The target is a putative tail assembly protein from Alphaproteobacteria.

Target sequence: MWSDDWIGIPYQELGRGPDGYDCLGLFLALQRVRHGRDLFDPLCSMTAAARMNLADQVRPKWKRIERAEEGAAVLFRVKGFALHVGYALDYRHMLHASGEAGQSMIEDFTSSNWGTRLEGIYAYAG

Starting binder sequence: DPNLTRSEYENLTHYYFRFMVSDGSEDRLRILDEFERMAENFDPDTRKRVLEFIAALRKVVEQ

Structure prediction before any mutation:
């Protein structure tokens, strides 16, 4: 499956690839590669050029859903204030960059470890 | 590359996700108000850039 090419990539804080990603970086890369979506990245895009296109970049594009589908964002509470994001592969599996594991991996996000921390599941609607 | 503290990175990421998945102008403005208050704790150079960014976002939401 295509997702096998995305397993085992090193975790890098603020990583935007191809040699390492953090959770947001991997999510954004997967949206670009799988769906042609160039989503806004506030950590790298506080430039004058980003502000010139800001309306299109920040237009509401995600709707909450109850059951994940490929391409959905799966958001979790992690370590106090921060949120973690995974890319849904199906109704229960996500591809994500795990700081704890030090690498990208596929995990069951309905498991007791992740399921209790779930903030929501969101489908692209833009 | 931004020169962010870990706390600044975590807060930026948090408000980005909340904004990304928000629905409607009132919710987005409320998130931006919270973000603006939290940004007061950022390092001065980062705070200035973030506050300018929040102001630009607010203009887009209010259109």
């Amino acid at each position: 499956m295509w997702s096998d090419d995305w397993i085992g990539i090193p975790y890098q804080e603020l990583g935007r690839g191809p040699d390492g990603y953090d959770c947001l970086g991997l999510f954004l890369a997967l949206q670009r590669v799988r769906h042609g979506r160039d989503l806004f990245d506030p950590l790298c895009s506080m430039t004058a050029a980003a502000r010139m296109n800001l309306a299109d970049q920040v237009r509401p594009k995600w709707k909450r859903i109850e059951r994940a589908e490929e391409g959905a964002a799966v958001l979790f509470r992690v370590k106090g204030f921060a949120l973690h994001v995974g890319y849904a592969l199906d109704y229960r599996h996500m591809l994500h960059a795990s700081g704890e594991a030090g690498q990208s991996m596929i995990e069951d996000f309905t498991s007791s470890n992740w399921g209790t921390r779930l903030e929501g599941i969101y489908a692209y609607a833009g | 590359d931004p020169n962010l503290t870990r706390s600044e990175y975590e807060n930026l990421t948090h408000y980005y996700f909340r904004f990304m998945v928000s629905d409607g102008s009132e919710d987005r403005l409320r998130i931006l108000d919270e973000f603006e208050r939290m940004a007061e704790n950022f390092d001065p150079d980062t705070r200035k850039r973030v506050l300018e960014f929040i102001a630009a976002l607010r203009k887009v939401v209010e259109q």

All structures and outcomes here are computed predictions, and none has been measured.

## Mutant 1

Y16M/L57M/V60R underperforms the starting binder in silico. On binder helix 1, Y16 lies against target L24, F40 and P42 and hydrogen-bonds to the F40 backbone, whereas methionine keeps only P42. On helix 3, M57 loses target L54, and R60 loses target A55 and V58. Each replacement thins a largely nonpolar contact, so any could contribute. The starting binder remains the working design.

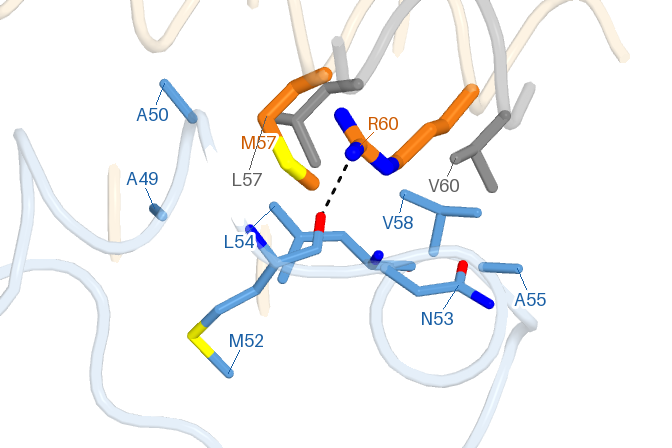
V60R and L57M near target L54, A55 and V58, with old side chains in gray, new ones in orange and target residues in blue. Throughout, dashed lines are the polar contacts of just the one model drawn; a bond that most other predictions lack is treated as absent in the text.

## Mutant 2

R6E/M20I/R28N is predicted to be neutral. The binder gives up the R6 salt bridge to target E13 and the R28 hydrogen bond to the target V58 backbone, while I20 stays against target W62. Neither arginine appears essential, perhaps because water competes for such polar contacts. The working design is unchanged.

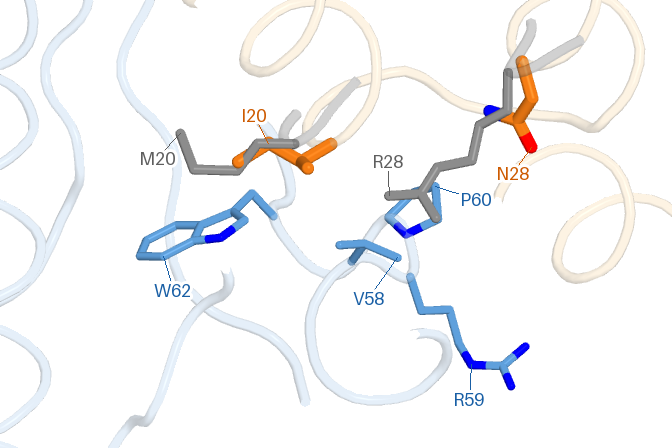
M20I and R28N beside target V58, P60 and W62.

## Mutant 3

Y16H/M20L performs about as well as the working design in silico and is not kept. Histidine loses target L24 and the backbone hydrogen bond, but its ring still meets target F40 and P42, which may be enough. Binder L20 trades target W62 for V58, and new contacts elsewhere, including binder L12 with target P42, could also compensate.

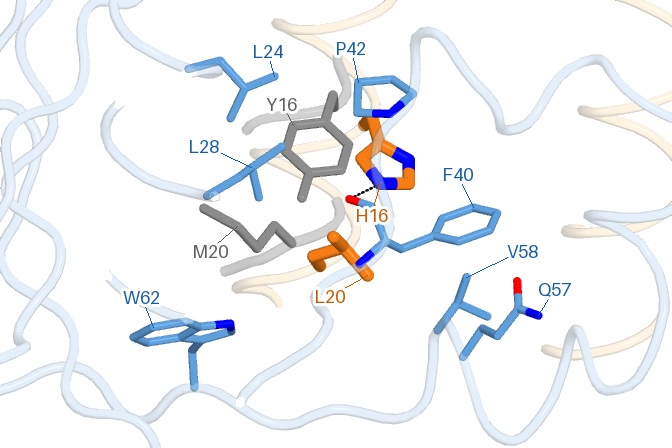
Y16H and M20L among target L24, F40, P42, V58 and W62.

## Mutant 4

P2D/E52W leaves predicted binding essentially unchanged and is set aside. Binder P2 only grazes target L43, so aspartate has little to lose. On helix 3, W52 exchanges a salt bridge to target R51 for nonpolar contact with target A50, apparently an even trade.

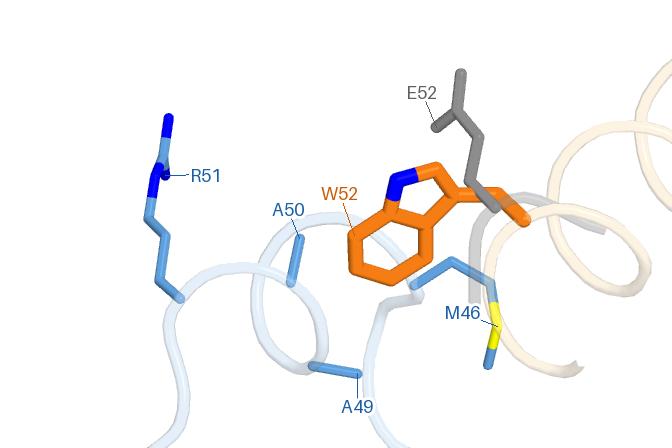
E52W next to target A50 and R51.

## Mutant 5

Y9N/N11D/Y16E is predicted to impair binding severely. The binder can no longer be placed reliably, so its new contacts are unknown. In the working design, Y9 rests against target E13, L14 and L43 and hydrogen-bonds to target D22, while N11 has no consistent partner. Removing the Y9 and Y16 rings and bringing a charge to the nonpolar patch around target F40 plausibly undermines helix 1.

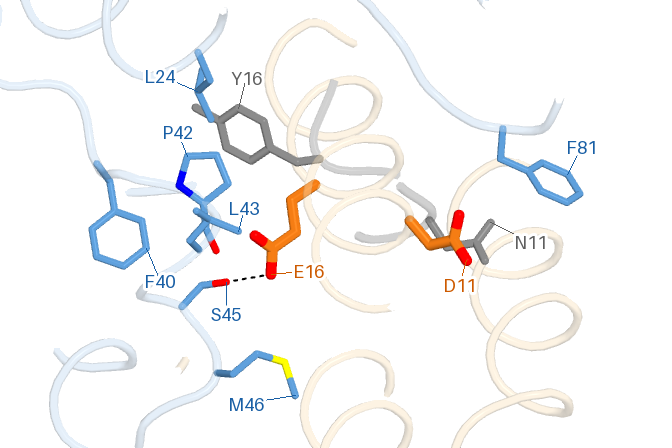
Y16E and N11D with target L24, F40, P42 and F81.

## Mutant 6

The prediction for N11Q/M20L/V60A is neutral, and the working design stands. The longer Q11 reaches target F81, and L20 maintains contact with target W62. Binder A60 loses target V58 but retains L54 and A55, suggesting that a small side chain suffices here.

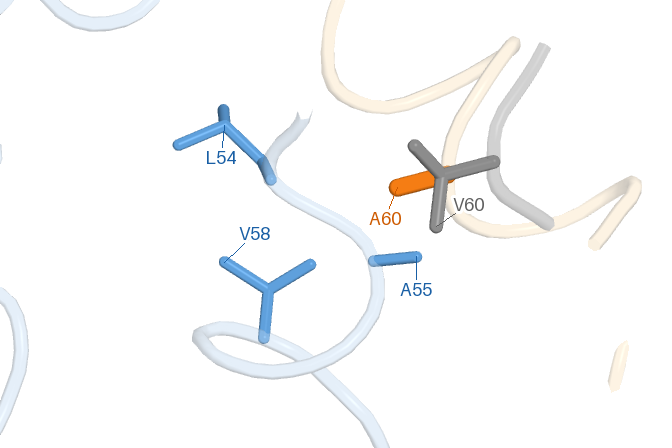
V60A facing target L54, A55 and V58.

## Mutant 7

H14T/M20I/R28Q makes no clear difference in silico and is not carried forward. Binder H14 hydrogen-bonds to the backbone of target F81. Threonine bonds to the target L83 backbone instead and lies along F81, A82 and L83, so one polar anchor may substitute for another. Binder I20 keeps target W62, while Q28 lacks the hydrogen bond to target V58.

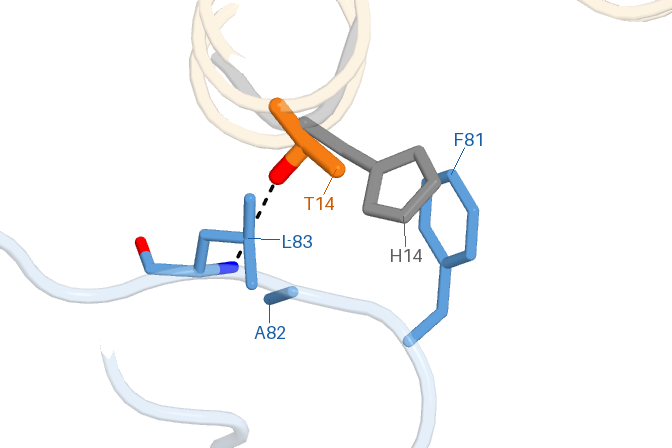
H14T alongside target F81, A82 and L83.

## Mutant 8

F17L/F53Y is predicted to improve binding greatly and becomes the working design. The smaller L17 keeps target L83 and V85 but no longer reaches L24 or L75. Binder Y53 leaves target F40, gains A49 and A50, and hydrogen-bonds to target Q57. Elsewhere, binder Y9 gains a hydrogen bond to target Y11, and binder R18 meets target L83.

Leucine may let helix 1 settle more comfortably against the target strand, or the new hydroxyl may secure helix 3. This mutant alone cannot separate the two.

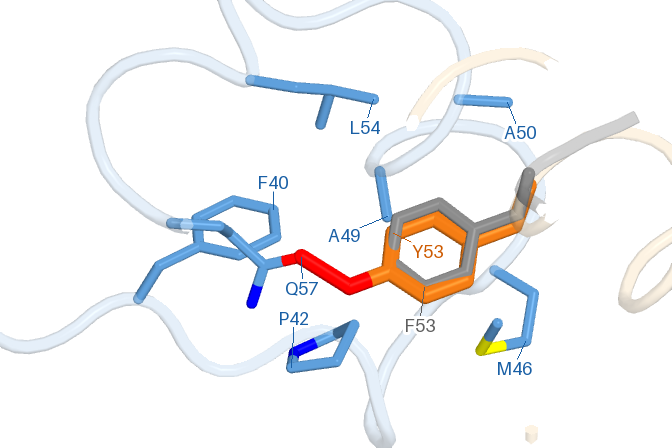
F53Y among target P42, M46, A49, A50 and Q57.

## Mutant 9

Y16F/L17F is predicted to be deleterious and is dropped. Without its hydroxyl, binder F16 loses the hydrogen bond to target F40 and touches only P42. Binder F17 regains target L24 and L75, yet the bond from binder Y9 to target Y11 disappears. The missing hydroxyl, the added bulk at position 17, or both may disturb the seating of helix 1.

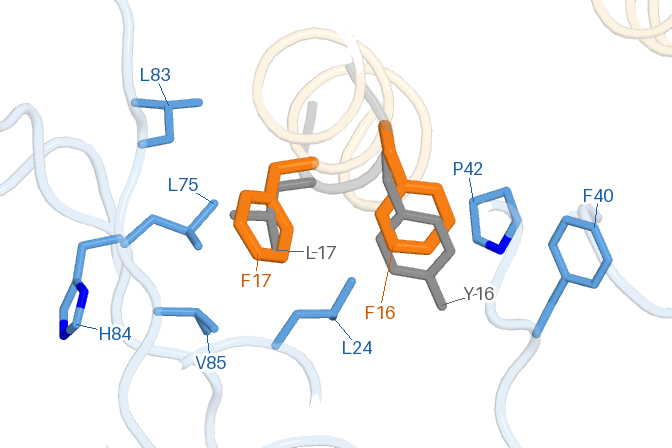
L17F and Y16F with target L24, F40, P42, L75, L83 and V85.

## Mutant 10

With M20V/Y53L, predicted binding stays level, so the working design is retained. Binder V20 keeps target W62 but loses F27. Binder L53 gives up the hydrogen bond to target Q57 and sits against target F40 and S45. That bond therefore looks dispensable, at least when other contacts replace it.

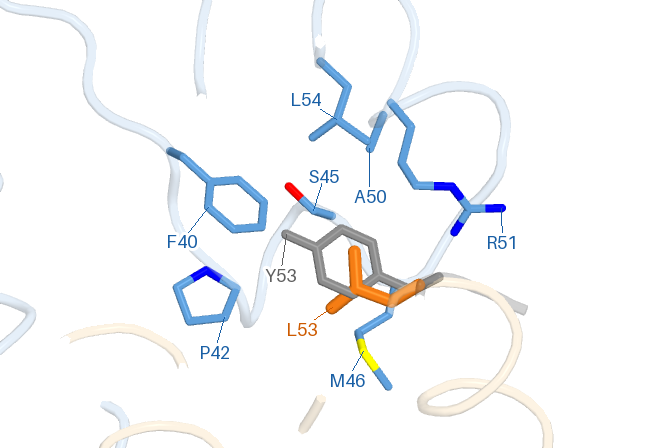
Y53L near target F40, P42, S45 and M46.

## Mutant 11

D1I/L4F/V60A outperforms the working design in silico and takes its place. Binder D1 makes backbone hydrogen bonds with target L43 and C44, whereas I1 moves to target L14, which F4 also contacts as L4 did. Binder A60 preserves the contacts with target L54 and V58. Better hydrophobic cover of target L14 is a plausible reason, although no replacement is tested alone.

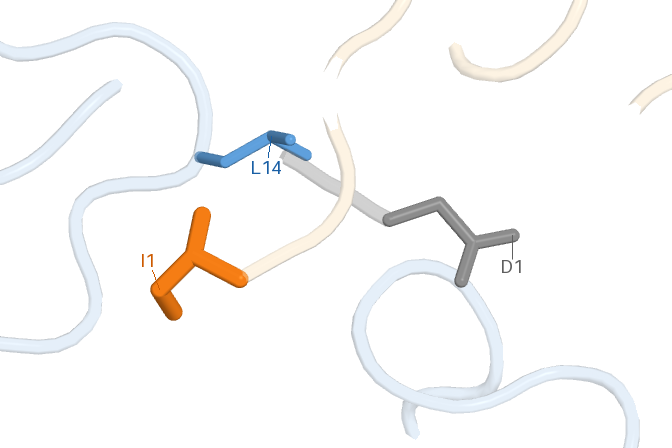
D1I beside target L14, with the old binder laid onto the new pose.

## Mutant 12

M20I/Y53F is predicted to have little net effect and is not adopted. Binder I20 moves from target F27 and W62 to F40. Binder F53 cannot hydrogen-bond to target Q57 but spreads over target F40, P42, S45 and M46. Tolerance of this reversal hints that L17 matters more than Y53 in mutant 8.

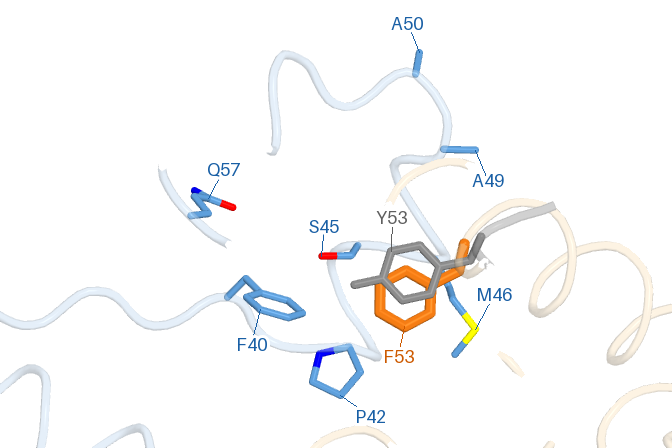
Y53F among target F40, P42, S45, M46 and Q57.

## Mutant 13

In silico, E10W/R49L/L57A underperforms the working design. Binder W10 adds target F81 to its contact with A82, L49 still only brushes target M46, and A57 meets target V58. The binder repositions, however, and H14 loses its hydrogen bond to the target F81 backbone. The bulky indole may displace helix 1, though the helix 3 replacements could also be responsible.

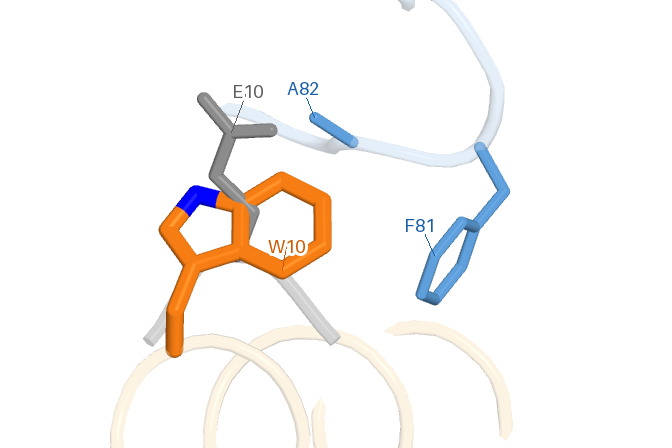
E10W next to target F81 and A82.

## Mutant 14

Y9R/N11I comes out neutral in the prediction and is not kept. Binder R9 loses the hydrogen bonds to target Y11 and D22, but forms a salt bridge with target E13 and stays against L14. Binder I11 keeps target F81, which binder M38 now also reaches. Charge pairing and nonpolar contact may together offset the lost bonds.

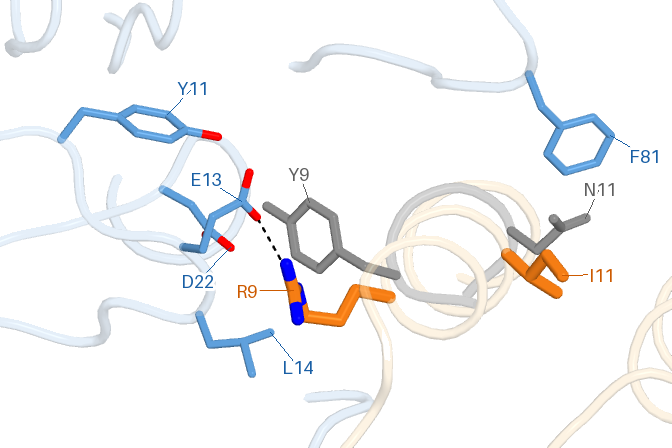
Y9R and N11I with target Y11, E13, L14, D22 and F81.

## Mutant 15

N11E/L17R/A56G is predicted to be strongly deleterious. No trustworthy binding arrangement emerges, so any explanation rests on the old contacts. Binder L17 faces target L83 and V85, where an arginine charge would probably be costly to bury. Glycine also removes the side chain touching target L54 and may loosen helix 3, while E11 puts a charge near target F81.

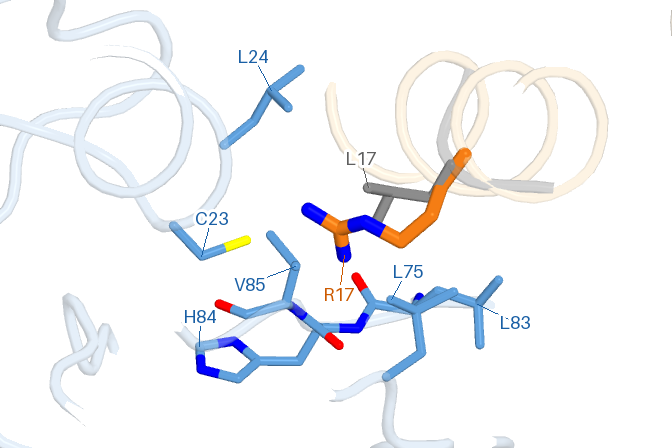
L17R near target L24, L75, L83 and V85, with the mutant laid onto the earlier design's pose.

## Mutant 16

M20I/Y53I roughly matches the working design in silico, without replacing it. Binder I20 only skims target W62, and I53 exchanges target P42 and Q57 for F40. Together with mutants 10 and 12, this suggests that both positions accept a range of hydrophobic shapes.

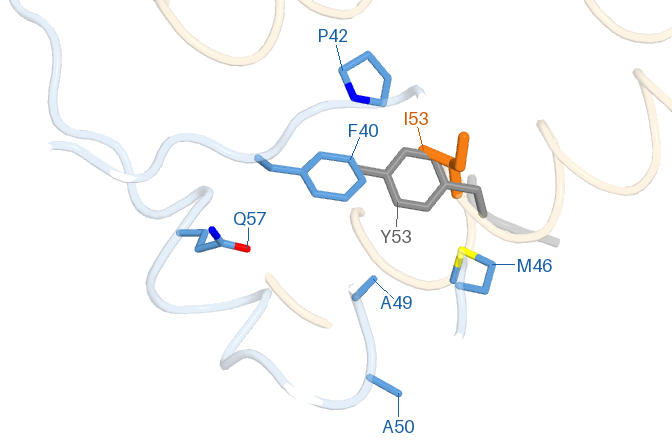
Y53I near target F40, P42 and Q57.

## Mutant 17

N11Y/L17F/R28E underperforms by a wide margin in silico. Binder Y11 stays on target F81, and F17 again reaches target L24 and L75. Binder E28 swaps the hydrogen bond to the target V58 backbone for a salt bridge with target R59. The binder moves, and its R18 loses target L83. The result fits a preference for leucine at position 17, but the other replacements may share the cost.

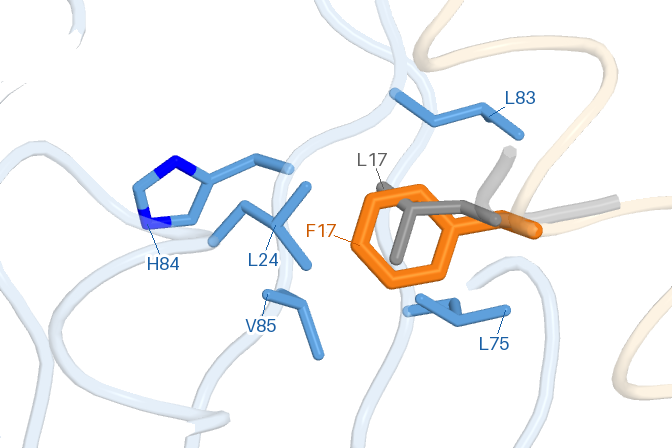
L17F facing target L24, L75, L83 and V85.

## Mutant 18

Y9R/V61E is predicted to impair binding. Binder R9 again trades its hydrogen bonds for a salt bridge with target E13, while E61 loses the nonpolar contact with target V58. Since Y9R is tolerated in mutant 14, V61E is the likelier cause, unless N11I masks a cost there.

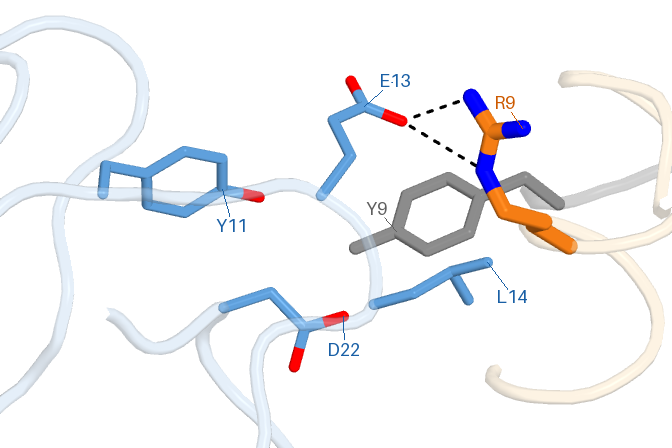
Y9R among target Y11, E13, L14 and D22.

## Mutant 19

F4A/Y15W/D23I is predicted to impair binding sharply. Binder A4 no longer reaches target L14, and both W15 and N11 lose target F81. Binder I23 gains firmer contact with target P60, apparently too little to compensate. Uncovering target L14 and F81 probably accounts for the loss, in unknown proportions.

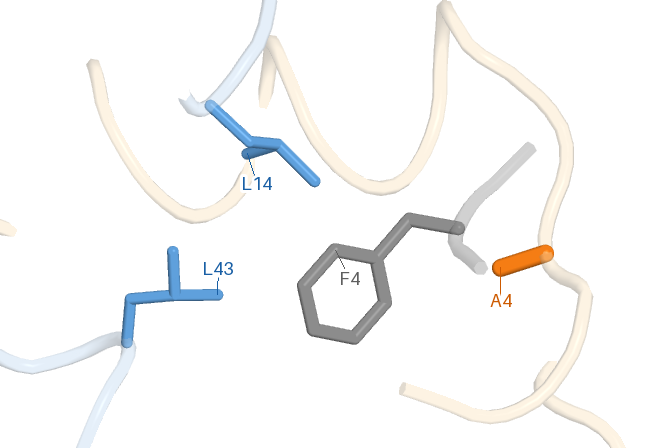
F4A beside target L14 and L43.

## Final design

The best design is mutant 11, which carries D1I/L4F/F17L/F53Y/V60A. It far outperforms the starting binder in silico, and its interface is predicted with confidence.

Final binder sequence: IPNFTRSEYENLTHYYLRFMVSDGSEDRLRILDEFERMAENFDPDTRKRVLEYIAALRKAVEQ

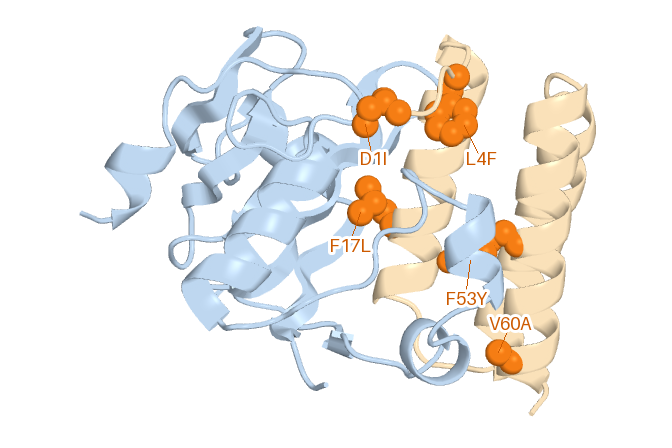
The final complex, with the target in pale blue, the binder in pale orange and side chains that differ from the start as orange spheres.

## What this target wants

The predictions favor an interface carried by binder helix 1. Leucine is preferred at position 17, against target L83 and V85, even though phenylalanine reaches farther. Position 16 favors a ring that engages target F40 as well as P42, as tyrosine and histidine do. Position 9 accepts tyrosine or arginine, each combining contact with target L14 and a polar partner nearby. At position 14, histidine or threonine can hydrogen-bond to the target backbone.

Around this core, the predictions favor hydrophobic cover: binder I1 and F4 on target L14, binder Y15 on target F81, and binder A60 and V61 around target V58. Binder positions 20 and 53 tolerate varied hydrophobic side chains.

Because every mutant combines replacements, these preferences remain inferences. The predictions argue against charges at binder positions 16, 17 and 61, against trimming position 4 to alanine, and against tryptophan at positions 10 and 15, beside target F81.